A binder for this site had to cover hydrophobic side chains spread over several helices while accommodating the glutamines, asparagines and charged residues among them. The target was a DUF4168 domain-containing protein from Christiangramia, possibly a single domain of it, and the starting binder was a helical minibinder of 91 residues. All structures and outcomes here were computed, and none was measured.

Target sequence: MKNVVSSLLLILAMGIMPGNAQNTQMPQQQKVEVNDAELAKFAEAFQKMRLANQEAQQKMMQIIQEKGMELQRFNEVHQAQQNPDSDVKMTADEKEKYKEIVAEFQALQPSFQKRMEDIISESGLTVDRYQELAMALRSDQELQQRLKDILQK

Starting binder: SKVKELLESLVKWIEFNEDFLVIEPILAPDDGKEKIKKIQKDFASKAEKSLEEALEKMEDDDDDSEEIINKAYLFLFYNFFRNLFNFINNQ

Computed backbone of the complex, before any changes:
């Protein structure tokens, strides 16, 4: 994973206010004190997030099929939307179906974001604490092993 | 503003999925780690490019900024879940 993405995300998370400096120092990878009970809450949230992610993809595949576009064709068309060099041609019917599918995906975004936040809260963590623990796991191998041990029980 | 709110939502969503992709390789079986690392690299590269484009359009004060942010979100949103679903089902 590139440090440039992490830097851009930190800048944007501080509120994108051109011309105004905020507290420019984000918390670096600080050692995080976490007991076993709290790490177990993190493990529970993470496992539920895996299931929610799988459910989200299944729902997206269902939407594509319900709108009448073949999955392989949707993938081809969707990929082409990000590449101005693409010569993929869409029929008028496909353009209409694609617009409808994209509108349904846009409608899913807020509910999926809320679903993830609800999973974290129901597991007993704040979103900020969950993200702090996730950040610590990037470099704390002892914490990684503790998490593995909990998830393998 | 509306554009600022959209960009903040995109950043929050990128962070959330980045956190998930950092943890998943830690837990993956040895034969799955390279596949999930590829998903990480692809997501990070596309997220970086999308954020750079959105920031450039915000600096230009361009009305197209919202459209660009929405396109970036939809591209990352669908591709992330498709790649993750394929990874899980191929283990």
């Amino acid at each position: 994973m590139k440090n440039v993405v992490s830097s851009l995300l930190l800048i944007l998370a501080m509120g994108i206010m051109p011309g105004n400096a905020q507290n420019t120092q984000m918390p670096q990878q600080q050692k995080v004190e976490v007991n076993d009970a709290e790490l177990a809450k993190f493990a529970e949230a993470f496992q539920k997030m895996r299931l929610a992610n799988q459910e989200a993809q299944q729902k997206m595949m269902q939407i594509i099929q319900e709108k009448g576009m073949e999955l392989q064709r949707f993938n081809e068309v969707h990929q082409a939307q990000q590449n101005p060099d693409s010569d993929v041609k869409m029929t008028a019917d496909e353009k209409e179906k694609y617009k409808e599918i994209v509108a349904e995906f846009q409608a899913l975004q807020p509910s999926f974001q809320k679903r993830m936040e609800d999973i974290i809260s129901e597991s007993g963590l704040t979103v900020d604490r969950y993200q702090e623990l996730a950040m610590a796991l990037r470099s704390d191998q002892e914490l990684q092993q503790r998490l593995k041990d909990i998830l393998q029980k | 503003s509306k554009v600022k709110e959209l960009l903040e939502s995109l950043v929050k969503w990128i962070e959330f999925n980045e956190d998930f992709l950092v943890i998943e390789p830690i837990l993956a079986p040895d034969d799955g780690k390279e596949k999930i690392k590829k998903i990480q690299k692809d997501f990070a590269s596309k997220a970086e490019k999308s954020l750079e484009e959105a920031l450039e359009k915000m600096e230009d004060d361009d009305d197209d900024s919202e459209e660009i942010i929405n396109k970036a979100y939809l591209f990352l949103f669908y591709n992330f879940f498709r790649n993750l679903f394929n990874f899980i089902n191929n283990q």

The binder met the target mainly through its first and third helices. Each trial made replacements in the template, the best design up to that point, and was compared with it. Residues below belong to the binder unless marked as the target's.

Trial 1 was N17→M + Y73→L + F75→Y. N17, in helix 1, had no stable contact, while in helix 3 Y73 hydrogen-bonded to target Q109 and F75 lay against target Q82. The calculation favored the variant, which became the template. Y75 kept its neighbor, L73 only grazed target Q109, and S9 gained a hydrogen bond to target Q113. M17 found no partner, and no single replacement could be credited.

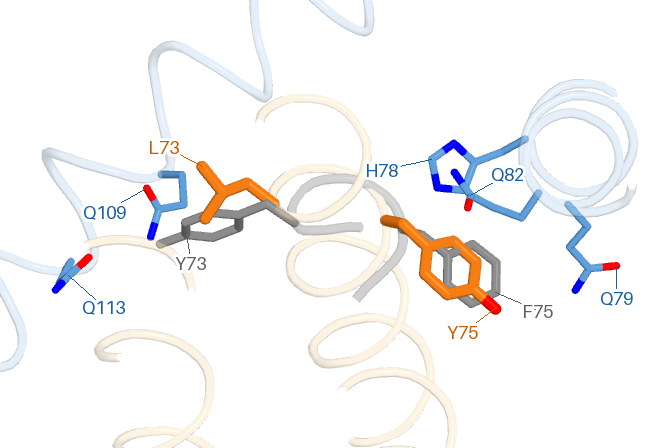
F75→Y and Y73→L near target H78, Q79, Q82, Q109 and Q113, with old side chains gray, new ones orange and target residues blue. In every panel, a dashed line is a polar contact in that particular model; the description keeps to bonds found in a majority of the models.

Trial 2 combined L27→Q + E59→Q + Q91→L. L27, in helix 1, rested on target F46 and L151; E59 brushed target K2, and the terminal Q91 had no regular partner. The variant was much less likely to bind, by the model, and was discarded. It could not be placed reliably on the target. A polar amide between hydrophobic neighbors made Q27 the likeliest cause.

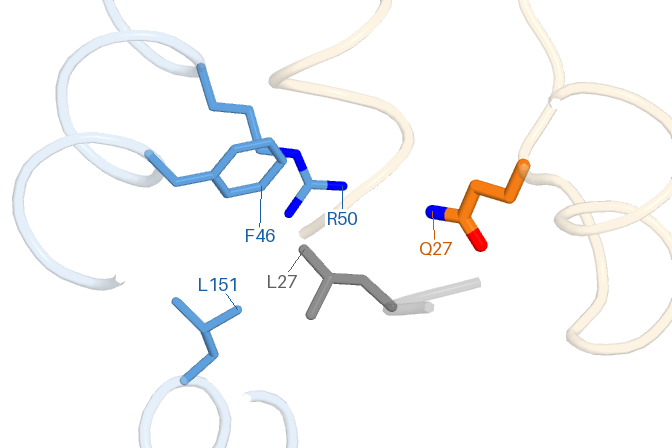
L27→Q, overlaid on the earlier pose, with target F46, R50 and L151.

Trial 3 paired L51→Y + F77→L. L51, in helix 2, touched target L8, and F77, in helix 3, sat among target M60, L108, Q109 and F112. Binding was predicted to be weaker, so the template stayed. The complex was uncertain; leucine may have underfilled the ring's space, or tyrosine may have crowded position 51.

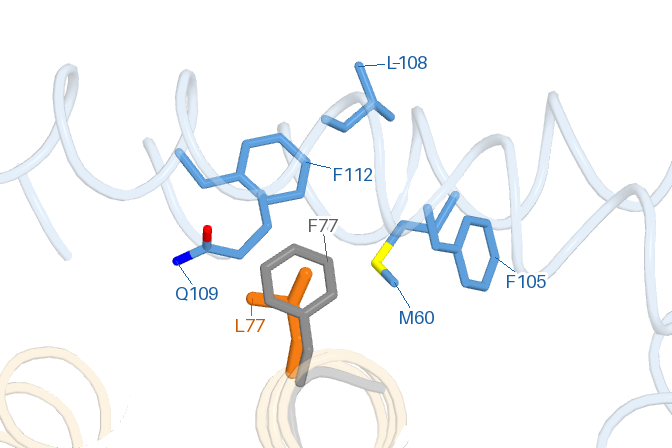
F77→L among target M60, F105, L108, Q109 and F112.

In trial 4, I26→L + L74→A altered a helix 1 contact with target L137 and Q144 and a helix 3 contact with target H78, V102 and F105. The pair was predicted to be harmless, but brought no gain and was not kept. L26 reached target Q144 and L147, and A74 met target Q106. The full leucine at 74 was apparently dispensable.

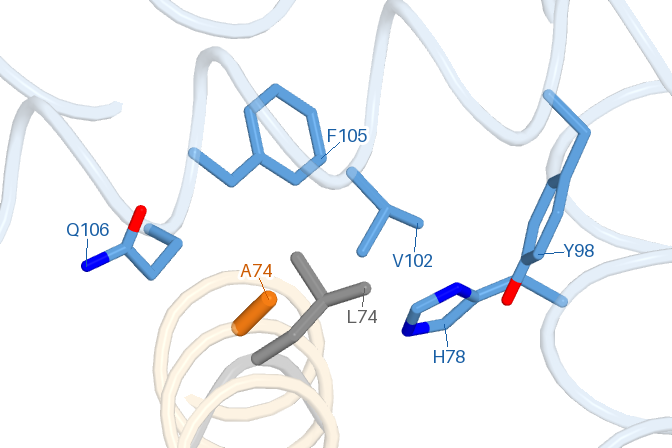
L74→A beside target H78, Y98, V102, F105 and Q106.

Trial 5 made K49→L + L74→I. K49, in helix 2, skimmed target Q82, and L74 still lay against target H78, V102 and F105. The calculation strongly disfavored this variant, and it was dropped. No dependable binding mode emerged. Since alanine had been tolerated at 74, lost contact was a poor explanation; isoleucine's branching near the backbone, or the loss of the lysine, might have been responsible.

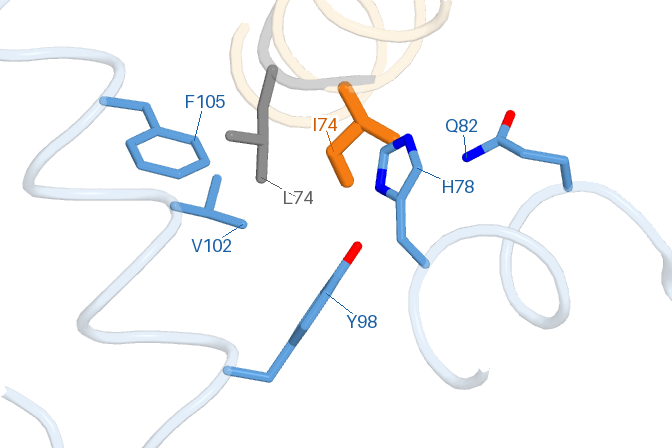
L74→I beside target H78, Q82, Y98, V102 and F105.

Trial 6, K71→I + L73→F, changed helix 3 residues that lightly touched target Q82 and Q109, respectively. The replacements were predicted to be very harmful and were rejected. The model settled on no clear complex, and such slight contacts did not explain why. Position 73 had originally held an aromatic ring, which cast some suspicion on I71.

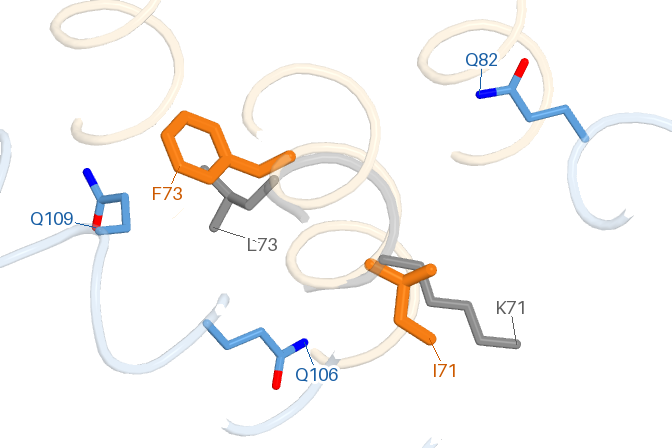
L73→F and K71→I near target Q82, Q106 and Q109.

Trial 7 tested L51→A + L55→I in helix 2, where both leucines contacted target L8 and L55 also reached target V5. Predicted binding was essentially unchanged, as was the template. A51 only brushed target V5, while I55 met target L9 and L12, suggesting that this patch allowed more than one hydrophobic arrangement.

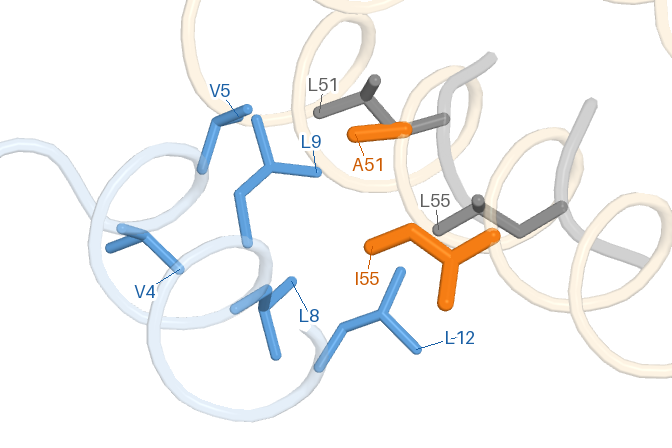
L55→I and L51→A with target V4, V5, L8, L9 and L12.

Trial 8 introduced E15→K + R82→Y. E15, in helix 1, had no lasting contact, and R82, in helix 3, grazed target N75 and Q79. This design was predicted to bind more tightly and took over as the template. K15 lay along target I11 and Q131, and Y82 against target L71 and N75. A ring plausibly suited that leucine better than a charged group did, though either replacement could have helped.

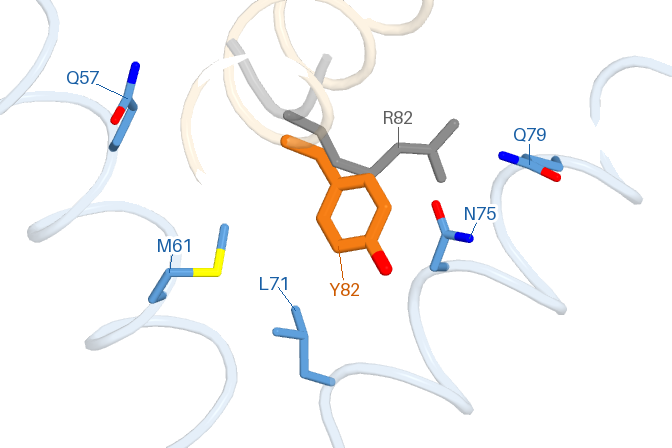
R82→Y with target Q57, M61, L71, N75 and Q79.

Trial 9 was I23→K + F77→W. I23, in helix 1, nestled among target F42, F46, A134 and L137, and F77 among target M60, L108, Q109 and F112. By the model, binding became far less likely, and neither replacement was retained. The binder's position was unresolved. Lysine would have brought charge into a hydrophobic pocket, and tryptophan may have been too large; the trial did not separate the two.

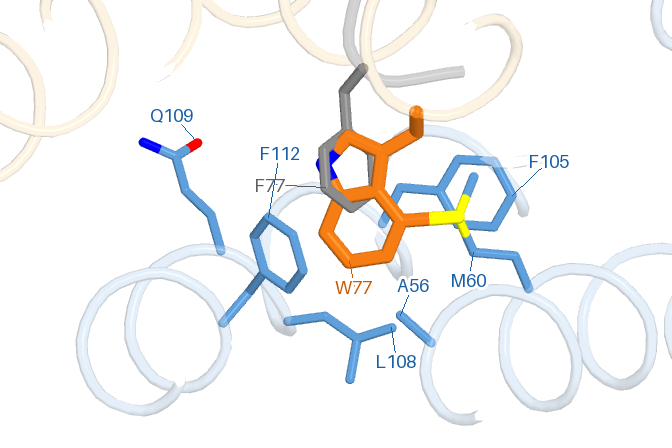
F77→W among target A56, M60, F105, L108, Q109 and F112.

Trial 10 exchanged aromatics with W13→F + Y78→F. W13, in helix 1, touched target F112, while Y78, in helix 3, was surrounded by target M60, I64, F74, N75, H78 and F105. The pair was predicted to be helpful and entered the template. F13 added target Q113, F78 added target L71, and M17 now reached target F112. Removing a hydroxyl from a largely nonpolar pocket may have helped, as may the smaller ring at 13.

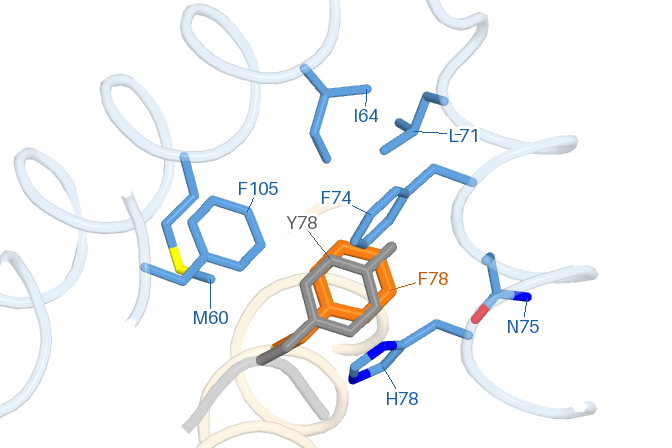
Y78→F among target M60, I64, L71, F74, N75, H78 and F105.

Trial 11 applied F20→S + F81→D. F20, in helix 1, covered target F46, R50 and N53; F81, in helix 3, contacted target N53, A56, Q57, M60 and F112. Much weaker binding was predicted, and the variant was set aside. It had no trustworthy placement, probably because small polar groups could not stand in for the rings, and aspartate would be costly to bury.

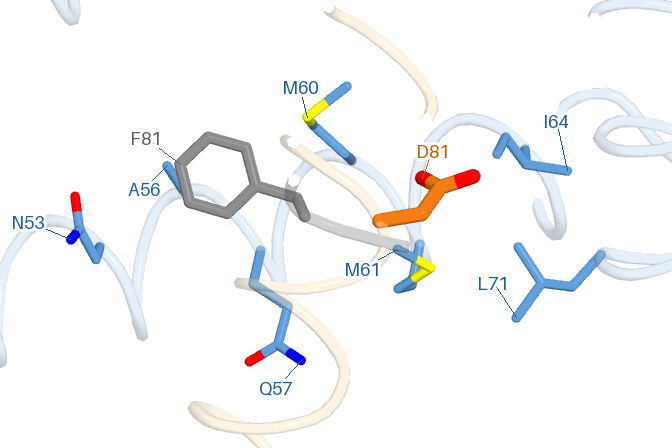
F81→D, overlaid on the earlier pose, with target N53, A56, Q57, M60, M61, I64 and L71.

In trial 12, E24→G + L73→R replaced a helix 1 glutamate salt-bridged to target R50 and a leucine lying against target Q109. The calculation had no real preference, so the template stood. The salt bridge vanished, while R73 kept its neighbor and hydrogen-bonded to target Q113. Either the bridge mattered little or new contacts offset its loss.

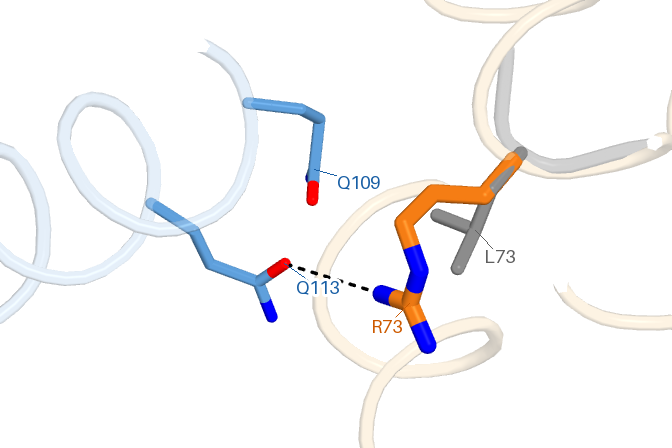
L73→R near target Q109 and Q113.

Trial 13 made S9→R + V22→A in helix 1. S9 formed side-chain and backbone hydrogen bonds with target Q113, and V22 leaned on target R138. The result was more likely to bind, by the model, and became the template. R9 retained the backbone bond and also bonded to target Q109, while A22 still touched target R138. Arginine's reach may have suited these glutamines, although its effect was not isolated.

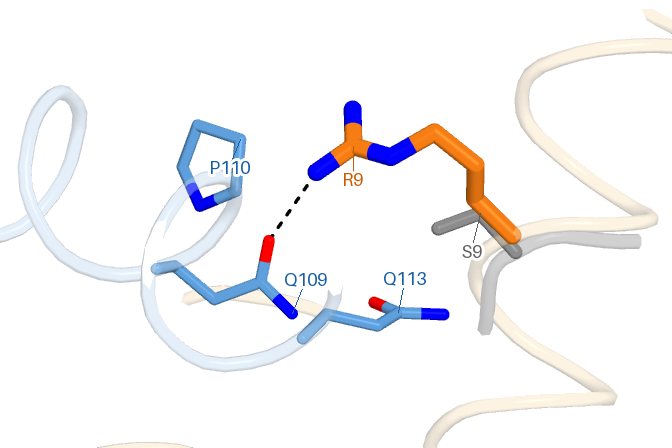
S9→R near target Q109, P110 and Q113.

Trial 14 combined F20→Y + L55→E, at residues contacting target F46, R50 and N53 and target L8, respectively. The replacements were predicted to be neutral and were not adopted. Y20 kept the same partners, while E55 merely skimmed target V5. The partly polar surroundings of position 20 evidently had room for a hydroxyl.

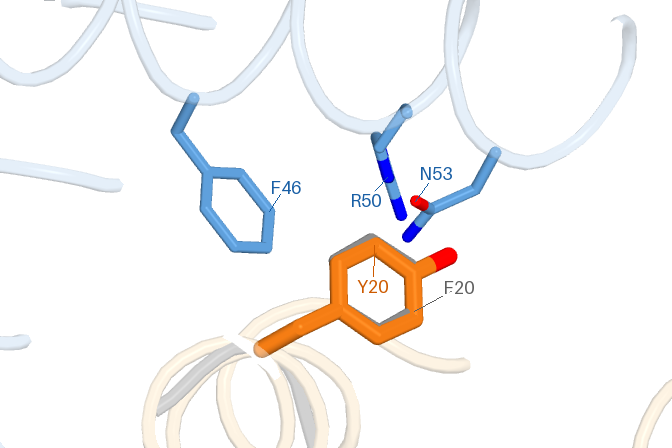
F20→Y against target F46, R50 and N53.

Trial 15, K4→E + S50→Q, involved residues in helices 1 and 2 without consistent target contacts. Predicted binding stayed about level, and the template was retained. E4 met target M1 and Q50 brushed target Q82, contacts probably too peripheral to matter.

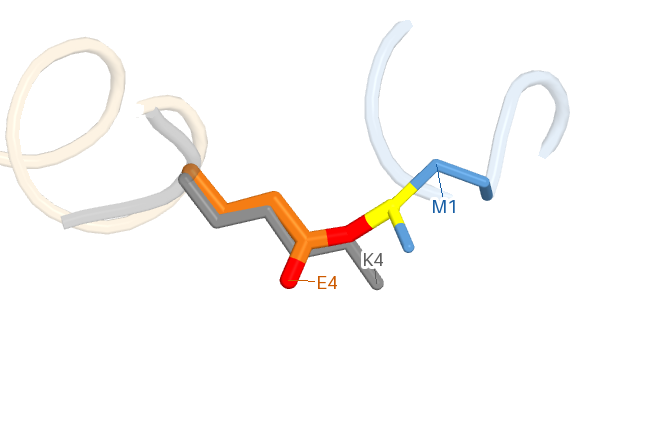
K4→E beside target M1.

Trial 16 placed E18→P + L27→K in helix 1. E18 lightly touched target M14 and R138, while L27 lay among target F46, R50, K148 and L151. The variant was heavily disfavored by the calculation and was abandoned. No convincing complex formed. Proline could have disrupted the helix, and lysine would have faced positive charges as well as hydrophobic side chains.

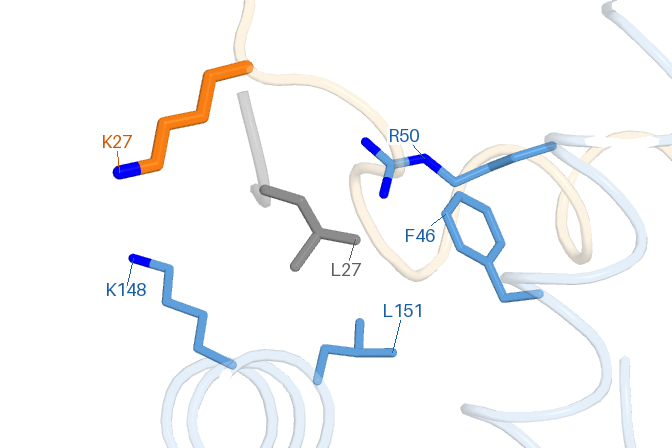
L27→K, overlaid on the earlier pose, with target F46, R50, K148 and L151.

Trial 17 was F16→I + A44→G. F16, in helix 1, contacted target M116, E117, I120 and V127; A44, in helix 2, had no stable partner. The pair was predicted to be harmless, without displacing the template. The binder shifted, I16 kept all but target V127, and K12 lost its salt bridge to target E117. New contacts, including F20 with target M49, may have compensated.

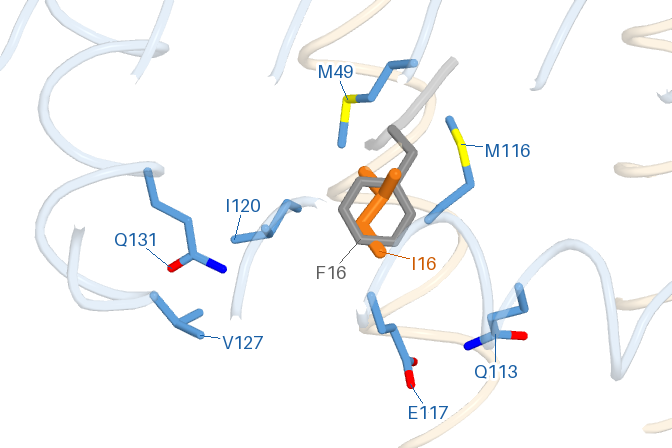
F16→I with target M49, Q113, M116, E117, I120, V127 and Q131.

The best design came from trial 13 and carried S9→R + W13→F + E15→K + N17→M + V22→A + Y73→L + F75→Y + Y78→F + R82→Y. It was far more likely to bind than the starting design, by the model, and its predicted interface was confident.

Final binder: SKVKELLERLVKFIKFMEDFLAIEPILAPDDGKEKIKKIQKDFASKAEKSLEEALEKMEDDDDDSEEIINKALLYLFFNFFYNLFNFINNQ

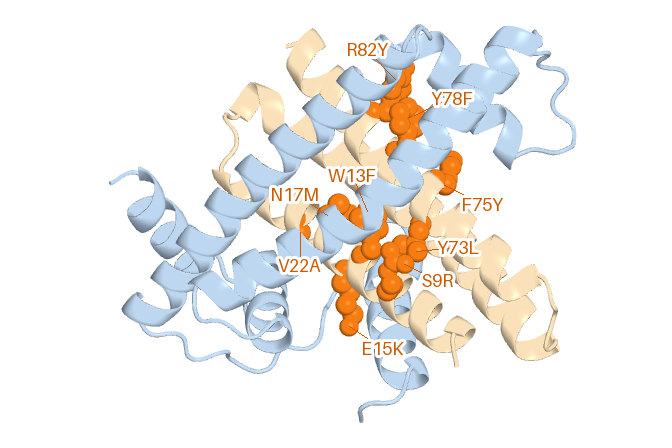
The whole final complex, with the target pale blue, the binder pale orange and side chains that differ from the start as orange spheres.

The predictions favored a hydrophobic interface built from two helices, though replacements always came in groups, so each preference was an inference. In helix 3, they favored phenylalanine at 77, 78 and 81 around target M60, F105 and F112, with tyrosine at 82 beside target L71. In helix 1, they favored phenylalanine or tyrosine at 20 and aliphatic residues at 23 and 27 around target F46. Phenylalanine at 13 and a hydrophobic residue at 16 suited the stretch from target F112 to I120, while arginine at 9 and lysine at 15 suited nearby glutamines.

Positions 4, 24, 50 and 55 were more forgiving. Disfavored designs put polar or charged groups at 20, 23, 27 or 81, resized the ring at 77, introduced proline into helix 1, or placed isoleucine at 71 or 74.